User: The target is a BspA family leucine-rich repeat surface protein from Campylobacter, possibly just one domain.

Target sequence: MHTTTHTSHSTFAPASKAELKALVNDLSIALGDIDASNITDMSYLFEGSERKDFAGISSWDTSKVVNMSSMFVLCESFNEDIGCWDVSKATDMSGMFAGCKSFNQSLNSWDTSSLRNASGMFSGCKSFNQLLDAWDTSKVADMSLMFSFATSFNQPLGSWDISSVNDFMGMFKGASSFNGDISSWHISKSASIENMLENCAIKEKHRPKIENYYKPANQKELVNLVSMHRKDSFGKALPPLYLWEIDTSLVTSMRELFWGGERKDFSGIEDWDTSKVTDMCGMFFNCKEFNADISRWDTSNVKNMLFLFNGAHSFNADIGAWNVRNVENITMLFFNARSFDRDLSNWELDSLIYKLDAFRGCPIRKEHLPKALR

Starting minibinder: MEDLIDRLADIAEDEGDIDSADLADVIRYLAKELEYNGSEDGIDEDEVVEFFKEFVKEYKEHKK

A model of the two together, with the target as the first chain:
Amino acid sequence: MHTTTHTSHSTFAPASKAELKALVNDLSIALGDIDASNITDMSYLFEGSERKDFAGISSWDTSKVVNMSSMFVLCESFNEDIGCWDVSKATDMSGMFAGCKSFNQSLNSWDTSSLRNASGMFSGCKSFNQLLDAWDTSKVADMSLMFSFATSFNQPLGSWDISSVNDFMGMFKGASSFNGDISSWHISKSASIENMLENCAIKEKHRPKIENYYKPANQKELVNLVSMHRKDSFGKALPPLYLWEIDTSLVTSMRELFWGGERKDFSGIEDWDTSKVTDMCGMFFNCKEFNADISRWDTSNVKNMLFLFNGAHSFNADIGAWNVRNVENITMLFFNARSFDRDLSNWELDSLIYKLDAFRGCPIRKEHLPKALR
Amino acid sequence: MEDLIDRLADIAEDEGDIDSADLADVIRYLAKELEYNGSEDGIDEDEVVEFFKEFVKEYKEHKK
């Protein structure tokens, strides 16, 4: 049953979500002929729709809408300019544009002050790359999957207040262009971060600060954490513990920590506190794919680097700024480190005792060697 | 492998006045290098023995 509008600009004035859904599914009806001003729930409105042309929808009065979840889910051709919409009462935009492969319109003018749920909002939006830095995110609780597989998205989000967010799971998973600076984000240990940055282009200096869940007292506890095999409540294998969940500030030995190269994902290791570490013997032995940017590590107390990068075939991070003044042993340090050629000429090896074959099988140029070893 | 460890231990014992912690570390890690990498990517058993002899010289010079 279509209701007759009493306005001169609209033919239909649905009183319910069901009536509105019927109208939008009738492809003979122009969206601009619909007075949607009485509707509070537009969830899933265009799910399964055969519409390819959404012209006229920008004129809709959305000021009473509370729920926009999945409104345009899988609308692959949707790309209407809806920046003018009043979304000030919307609390749920989860999945709103999920799978909208063509969507790339500015939403930066939206009043998002009521928004609570943004889960999956731009998931699979392969073309989306608009500024969102003006959004009020202070009440958002769920950002899981928000930019999952949003392969073009690369905008700054550092201004966002994420203090209410409890779920970041997969937020940037597969966001293969994203390198926005979110280093201002401080993520609570109570928040879910599983796969948050998996296959994301974000550089270490731009990564969020994550409050740690675990604080091992010694090398044995740390080894148990990094080697732990985990399962969910259904017995399905989980990925290894994420390294950013570990506060290493009490640990004095990282001997053999990743020995043998079983671990492949070192995300989060860049921010480990190594300031009390004296022993890194064999830490990355045979870690053939290891190449994390550990340039910021405080190595000033390290004495033992025996075998540290032995067999680390891909390692080429810039560690020239490391303080190695207390290092006593670099025996086979870069043995068969087949990619390493960074400038170590400023290394001051004041305490060096053992150096045999430190660079055997390493392509480091002579001018990049520590001066003490030339 | 156990024969290699014995050969390296014999070299270390012949020096008499050696800090066993430093030498024990090197012995263990050389054995692990051969075990994991063998001759394809690493040094062979004879090279390990010669390497260890050179390391012992380095160790002795430090203790002087």

How does this design sit on the target?

Advisor: All structures and binding outcomes here are predictions, with no measured affinities behind them. Residues numbered up to 64 are the binder's, and higher numbers are the target's.

The binder lays its second and third helices across a surface of loops. On helix 2, Tyr29 lies among Trp259, Cys281, Leu306 and Phe307, while Asp25, Arg28 and Asp41 form salt bridges with Arg255, Glu256 and Arg338, respectively. On helix 3, Phe51 rests against Met332 and Leu356. Phe55, Glu58 and Tyr59 gather around Tyr354, which also hydrogen-bonds to Asp22.

User: The first trial makes Tyr29Trp and Phe55Trp. Is binding preserved, improved or reduced?

Advisor: Greatly reduced, in the prediction. Tyr29 hydrogen-bonds to Arg255 and Glu256, and Phe55 leans on Tyr354, but the variant cannot be placed reliably, so there are no new contacts to compare. Tryptophan may be too bulky at either site. The starting design remains the reference, meaning the best so far.

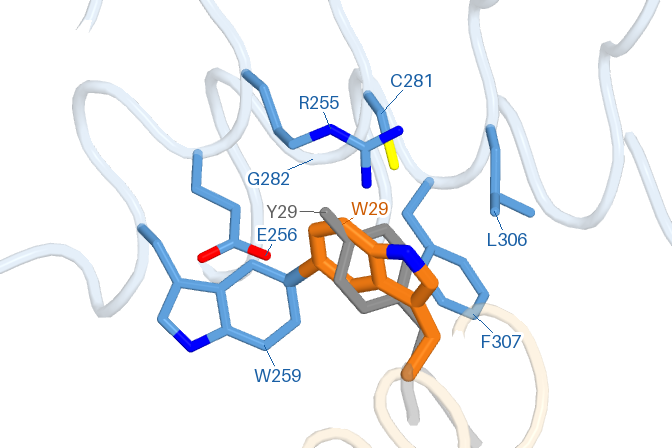
Tyr29Trp near Arg255, Glu256, Trp259 and Phe307, with the old side chain gray, the new one orange and target residues blue. Throughout, dashed lines are the polar contacts of just the one model drawn; the text counts only contacts that most of the models share.

User: Rate Glu33Met with Glu47Asp.

Advisor: Highly beneficial, most likely. Glu33 holds a charge against Phe307 and Phe335 while hydrogen-bonding to Asn310. Met33 gives up that bond but also reaches Phe285 and Met332. The shorter Asp47 loses the salt bridge to Arg360, which Phe51 now touches. A nonpolar chain among aromatic rings plausibly explains the gain, though neither change is tested alone. Both enter the reference.

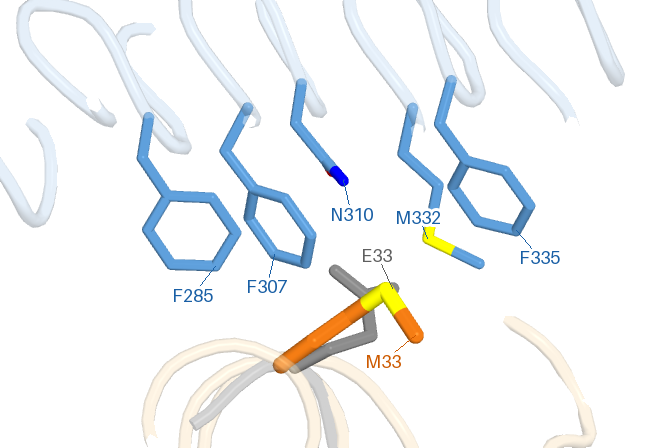
Glu33Met among Phe285, Phe307, Asn310, Met332 and Phe335.

User: Does Arg28Tyr help or hurt?

Advisor: It helps predicted binding. Arg28 pairs with Glu256 but also sits near the positive Arg255. Tyrosine hydrogen-bonds to Glu256 without carrying a charge, so relief of repulsion probably outweighs the lost salt bridge. Tyr28 is carried forward.

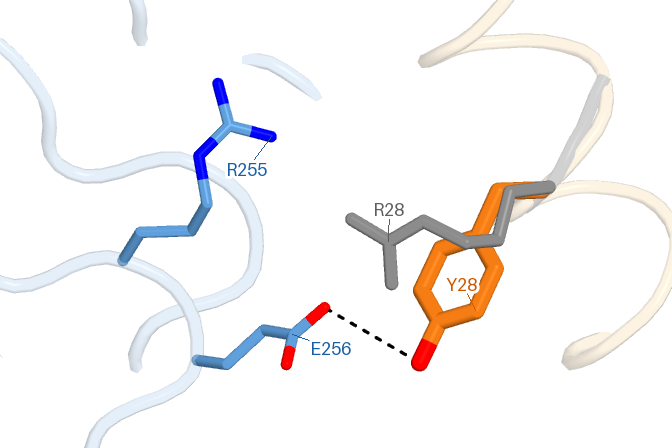
Arg28Tyr beside Arg255 and Glu256.

User: Do Asp22Phe and His62Ile compromise binding relative to the reference?

Advisor: Yes, the prediction is far worse. Phe22 still touches Tyr354 but cannot keep aspartate's hydrogen bond to it. Ile62, like histidine, meets Ile353 and Tyr354. The missing bond is a reasonable suspect, although His62Ile could contribute. Neither is kept.

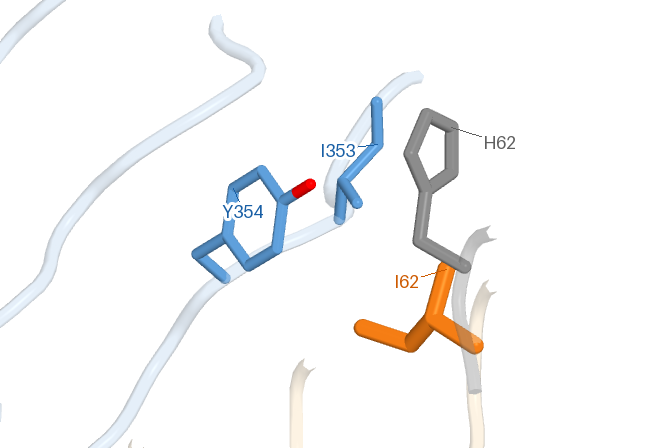
His62Ile next to Ile353 and Tyr354.

User: Is complex formation favoured or disfavoured by Phe55Met?

Advisor: Strongly disfavoured, as modelled. Methionine leaves Tyr354 for Thr331, Met332 and Leu356. Asp22 also loses Tyr354, and Glu58 loses its hydrogen bond to the Leu356 backbone. This suggests that the phenylalanine ring holds the group around Tyr354 together in a way a flexible chain cannot. Phe55 stays.

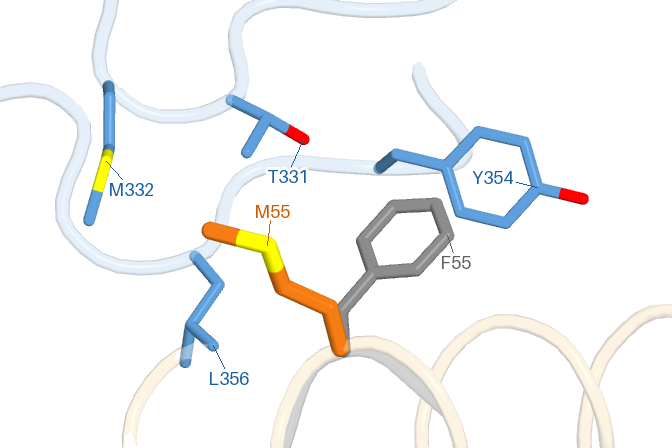
Phe55Met with Thr331, Met332, Tyr354 and Leu356.

User: True or false: the variant with Asp22Phe and Tyr36Ile binds less tightly than the reference.

Advisor: True, it is predicted to bind much less tightly. Ile36 retains tyrosine's contact with Trp259 and adds Phe285, but position 22 again loses its hydrogen bond to Tyr354, and Val26 slips off Leu306. Two poor results with Asp22Phe strengthen the suspicion without isolating it. The pair is dropped.

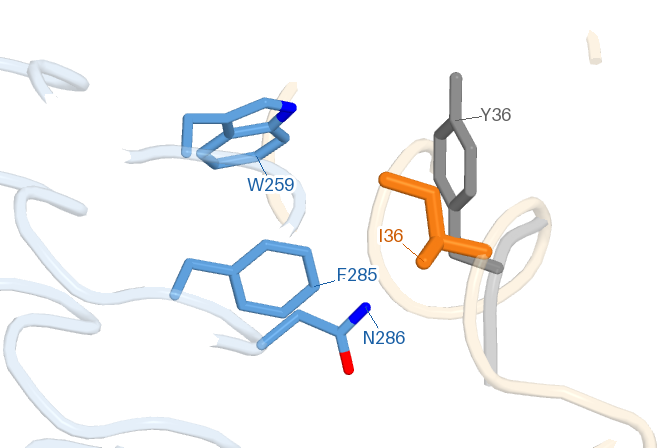
Tyr36Ile near Trp259, Phe285 and Asn286.

User: With Asp25Glu and Tyr59Trp, is binding preserved, improved or reduced?

Advisor: Preserved, by prediction. Glu25 keeps the Arg255 salt bridge and adds a hydrogen bond to Asn304, while Trp59 takes over tyrosine's place against Tyr354. Each retains its chemical character, which may be what matters. The reference is unchanged.

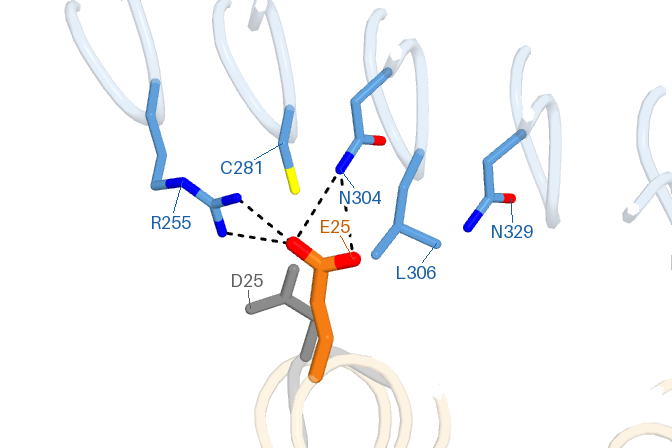
Asp25Glu with Arg255, Asn304 and Leu306.

User: How would you rate Leu30Lys with Glu40Lys?

Advisor: Very harmful, most likely. In the reference, Leu30 touches Met332 and Glu40 forms a salt bridge with Lys288. No dependable bound arrangement emerges for the variant, so the reasons are inferred: one lysine brings charge into a greasy patch, and the other would face a like charge. Both are discarded.

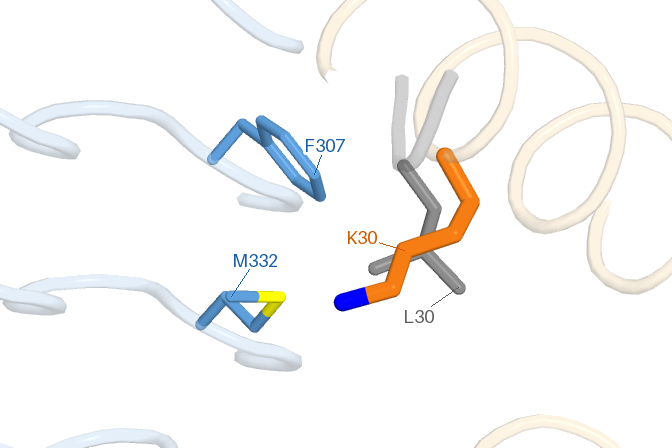
Leu30Lys near Phe307 and Met332.

User: Do Val26Ala and Glu54Asp help or hurt?

Advisor: Neither, according to the prediction. Alanine loses valine's contact with Leu306, while Asp54 still reaches Leu356. Leu30 picks up Phe307, so the Val26 contact may be dispensable or compensated. The reference stands.

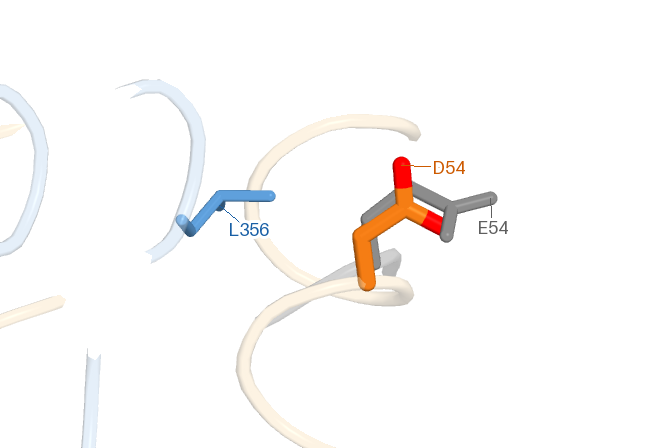
Glu54Asp beside Leu356.

User: Is binding compromised by Leu30Met and Glu58Asp?

Advisor: Yes, severely, in the model. Met30 keeps Met332 and adds Phe307. Glu58 hydrogen-bonds to the backbone of Lys355 and Leu356, whereas Asp58 only grazes that loop, and Asp22 loses Tyr354 too. Aspartate is probably a carbon too short, though the pairing leaves that unproven. Neither change is adopted.

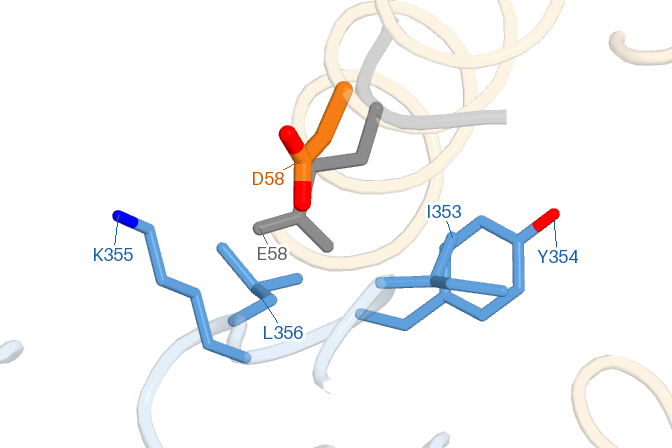
Glu58Asp along Ile353, Tyr354, Lys355 and Leu356.

User: Do Tyr29Phe and Phe51Trp favour or disfavour complex formation?

Advisor: They favour it, in the prediction. Phe29 gives up the hydroxyl's hydrogen bond to Glu256 but keeps its neighbours and adds Phe285, while Lys32 gains a salt bridge to Glu256. Trp51 retains Met332, Phe335 and Arg360, and its ring nitrogen can supply the new hydrogen bond to Asp357. Either change could account for the gain, and both join the reference.

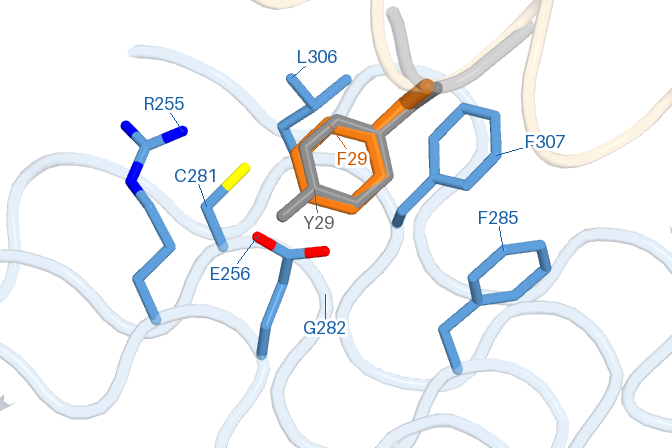
Tyr29Phe among Glu256, Cys281, Phe285, Leu306 and Phe307.

User: True or false: Ile43Phe with Glu54Phe binds less tightly than the reference.

Advisor: True, and by a wide predicted margin. Ile43, in a binder loop, only brushes Phe335, while Phe43 reaches Met332 and Arg360. Phe54 keeps Leu356 and removes a negative charge near Asp357. Yet Asp22 loses Tyr354, and Tyr28 loses its hydrogen bond to Glu256. The added bulk may shift the binder at the expense of those contacts. The reference holds.

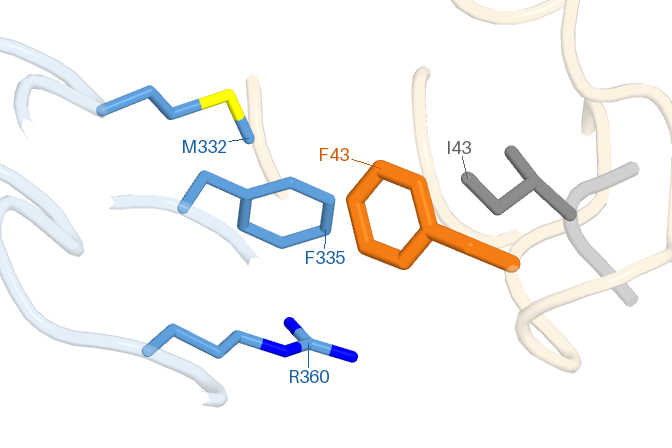
Ile43Phe near Met332, Phe335 and Arg360.

User: Do Asp3Glu and Asp41Glu preserve, improve or reduce binding?

Advisor: They preserve predicted binding. Position 3, on helix 1, has no lasting contact with the target either way. Glu41 reproduces aspartate's hydrogen bond to Asn336 and salt bridge with Arg338. Neither is carried forward.

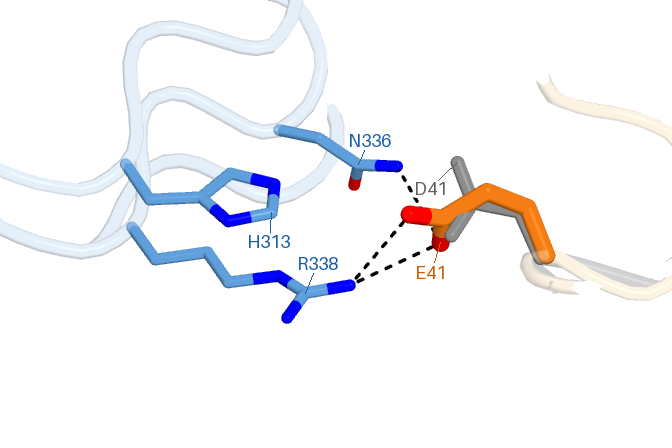
Asp41Glu with His313, Asn336 and Arg338.

User: Rate Met33Leu.

Advisor: Neutral, most likely. Leucine meets the same Phe285, Phe307 and Phe335 as methionine, suggesting that this patch wants a nonpolar side chain of about this size. Trp51 loses its hydrogen bond to Asp357 without evident cost, so that bond may be inessential. Met33 stays.

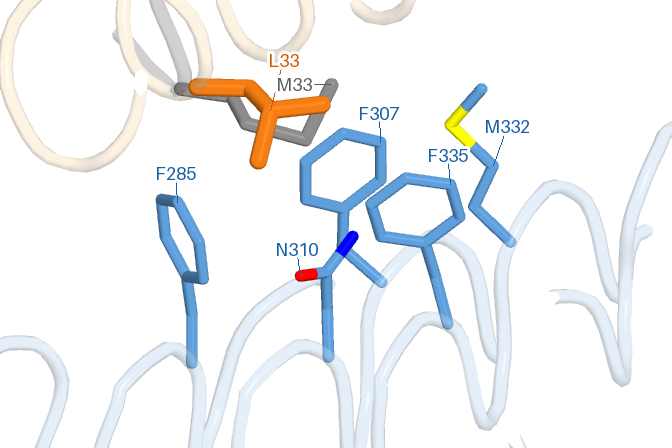
Met33Leu amid Phe285, Phe307 and Phe335.

User: Does Glu50Gln help or hurt?

Advisor: Neither, as computed. Position 50 is on helix 3, but neither side chain engages the target consistently, so the charge probably matters little to the interface. Glu50 remains.

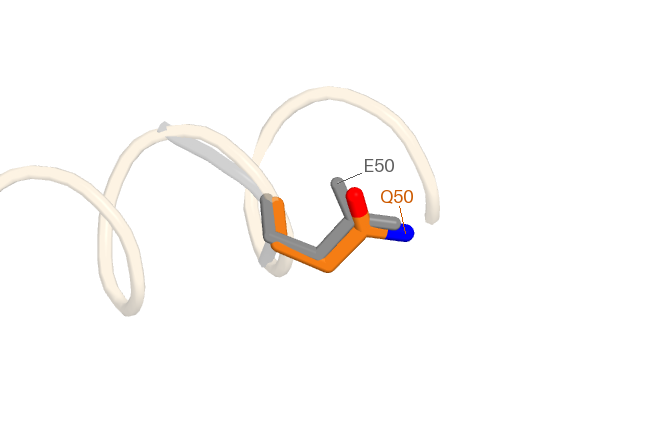
Glu50Gln, with no target residue close enough to be drawn.

User: Do Asn37Gln and Asp41Glu compromise binding?

Advisor: No, the prediction matches the reference. Gln37 keeps the hydrogen bond to Asn286, adds one to Asn310 and touches Phe285, while Glu41 holds Asn336 and Arg338. The contacts don't explain why these additions bring no gain. The pair is not adopted.

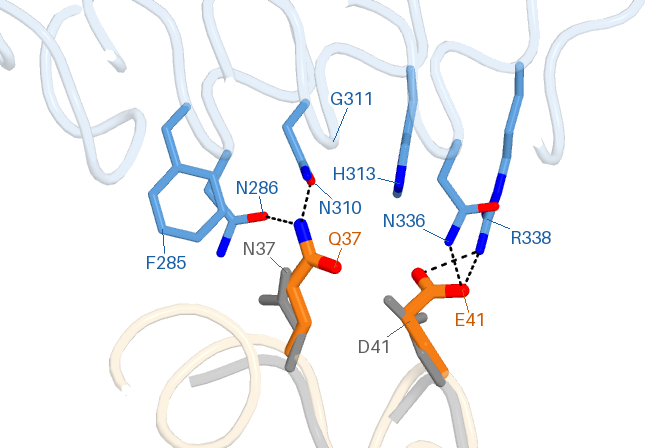
Asn37Gln and Asp41Glu with Phe285, Asn286, Asn310, Asn336 and Arg338.

User: Is complex formation favoured or disfavoured by Asp41Glu alone?

Advisor: Neither; predicted formation is essentially unaffected. Both acids bond to Asn336 and Arg338, and all variants with this change agree, so the site appears to accept either length. Asp41 is retained.

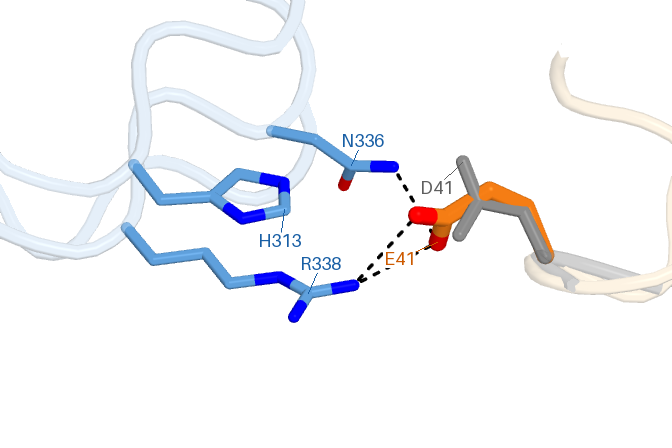
Asp41Glu beside Asn336 and Arg338.

User: Which design is best overall?

Advisor: The one carrying Arg28Tyr, Tyr29Phe, Glu33Met, Glu47Asp and Phe51Trp. It is predicted to bind far better than the start, with a confidently modelled interface.

Final sequence: MEDLIDRLADIAEDEGDIDSADLADVIYFLAKMLEYNGSEDGIDEDDVVEWFKEFVKEYKEHKK

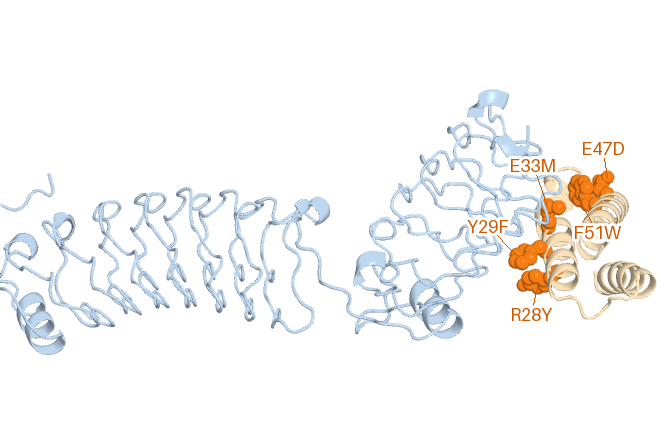
The whole final complex, with the target pale blue, the binder pale orange and side chains that differ from the start as orange spheres.

User: What does this target want from a binder?

Advisor: The predictions favour a nonpolar centre over the target's Phe285, Phe307, Met332 and Phe335, supplied by Phe29, Leu30, methionine or leucine at 33, and Trp51. They also favour an intact group around Tyr354: a phenylalanine ring at 55, a hydrogen-bonding Asp22, an aromatic residue at 59, and Glu58 reaching the neighbouring backbone.

At the edges, the favoured designs place acids at 25, 40 and 41, facing Arg255, Lys288 and Arg338, and an uncharged hydrogen-bonding tyrosine at 28. Either acid serves at 25 and 41, and positions 3 and 50 tolerate conservative swaps.

The clearest things to avoid are methionine at 55 and arginine at 28. Paired changes also warn, less certainly, against phenylalanine at 22, a shorter acid at 58, lysines at 30 and 40, tryptophans at 29 and 55, and phenylalanines at 43 and 54. Extra contacts alone do not ensure better predicted binding, especially when they cost the hold on Tyr354.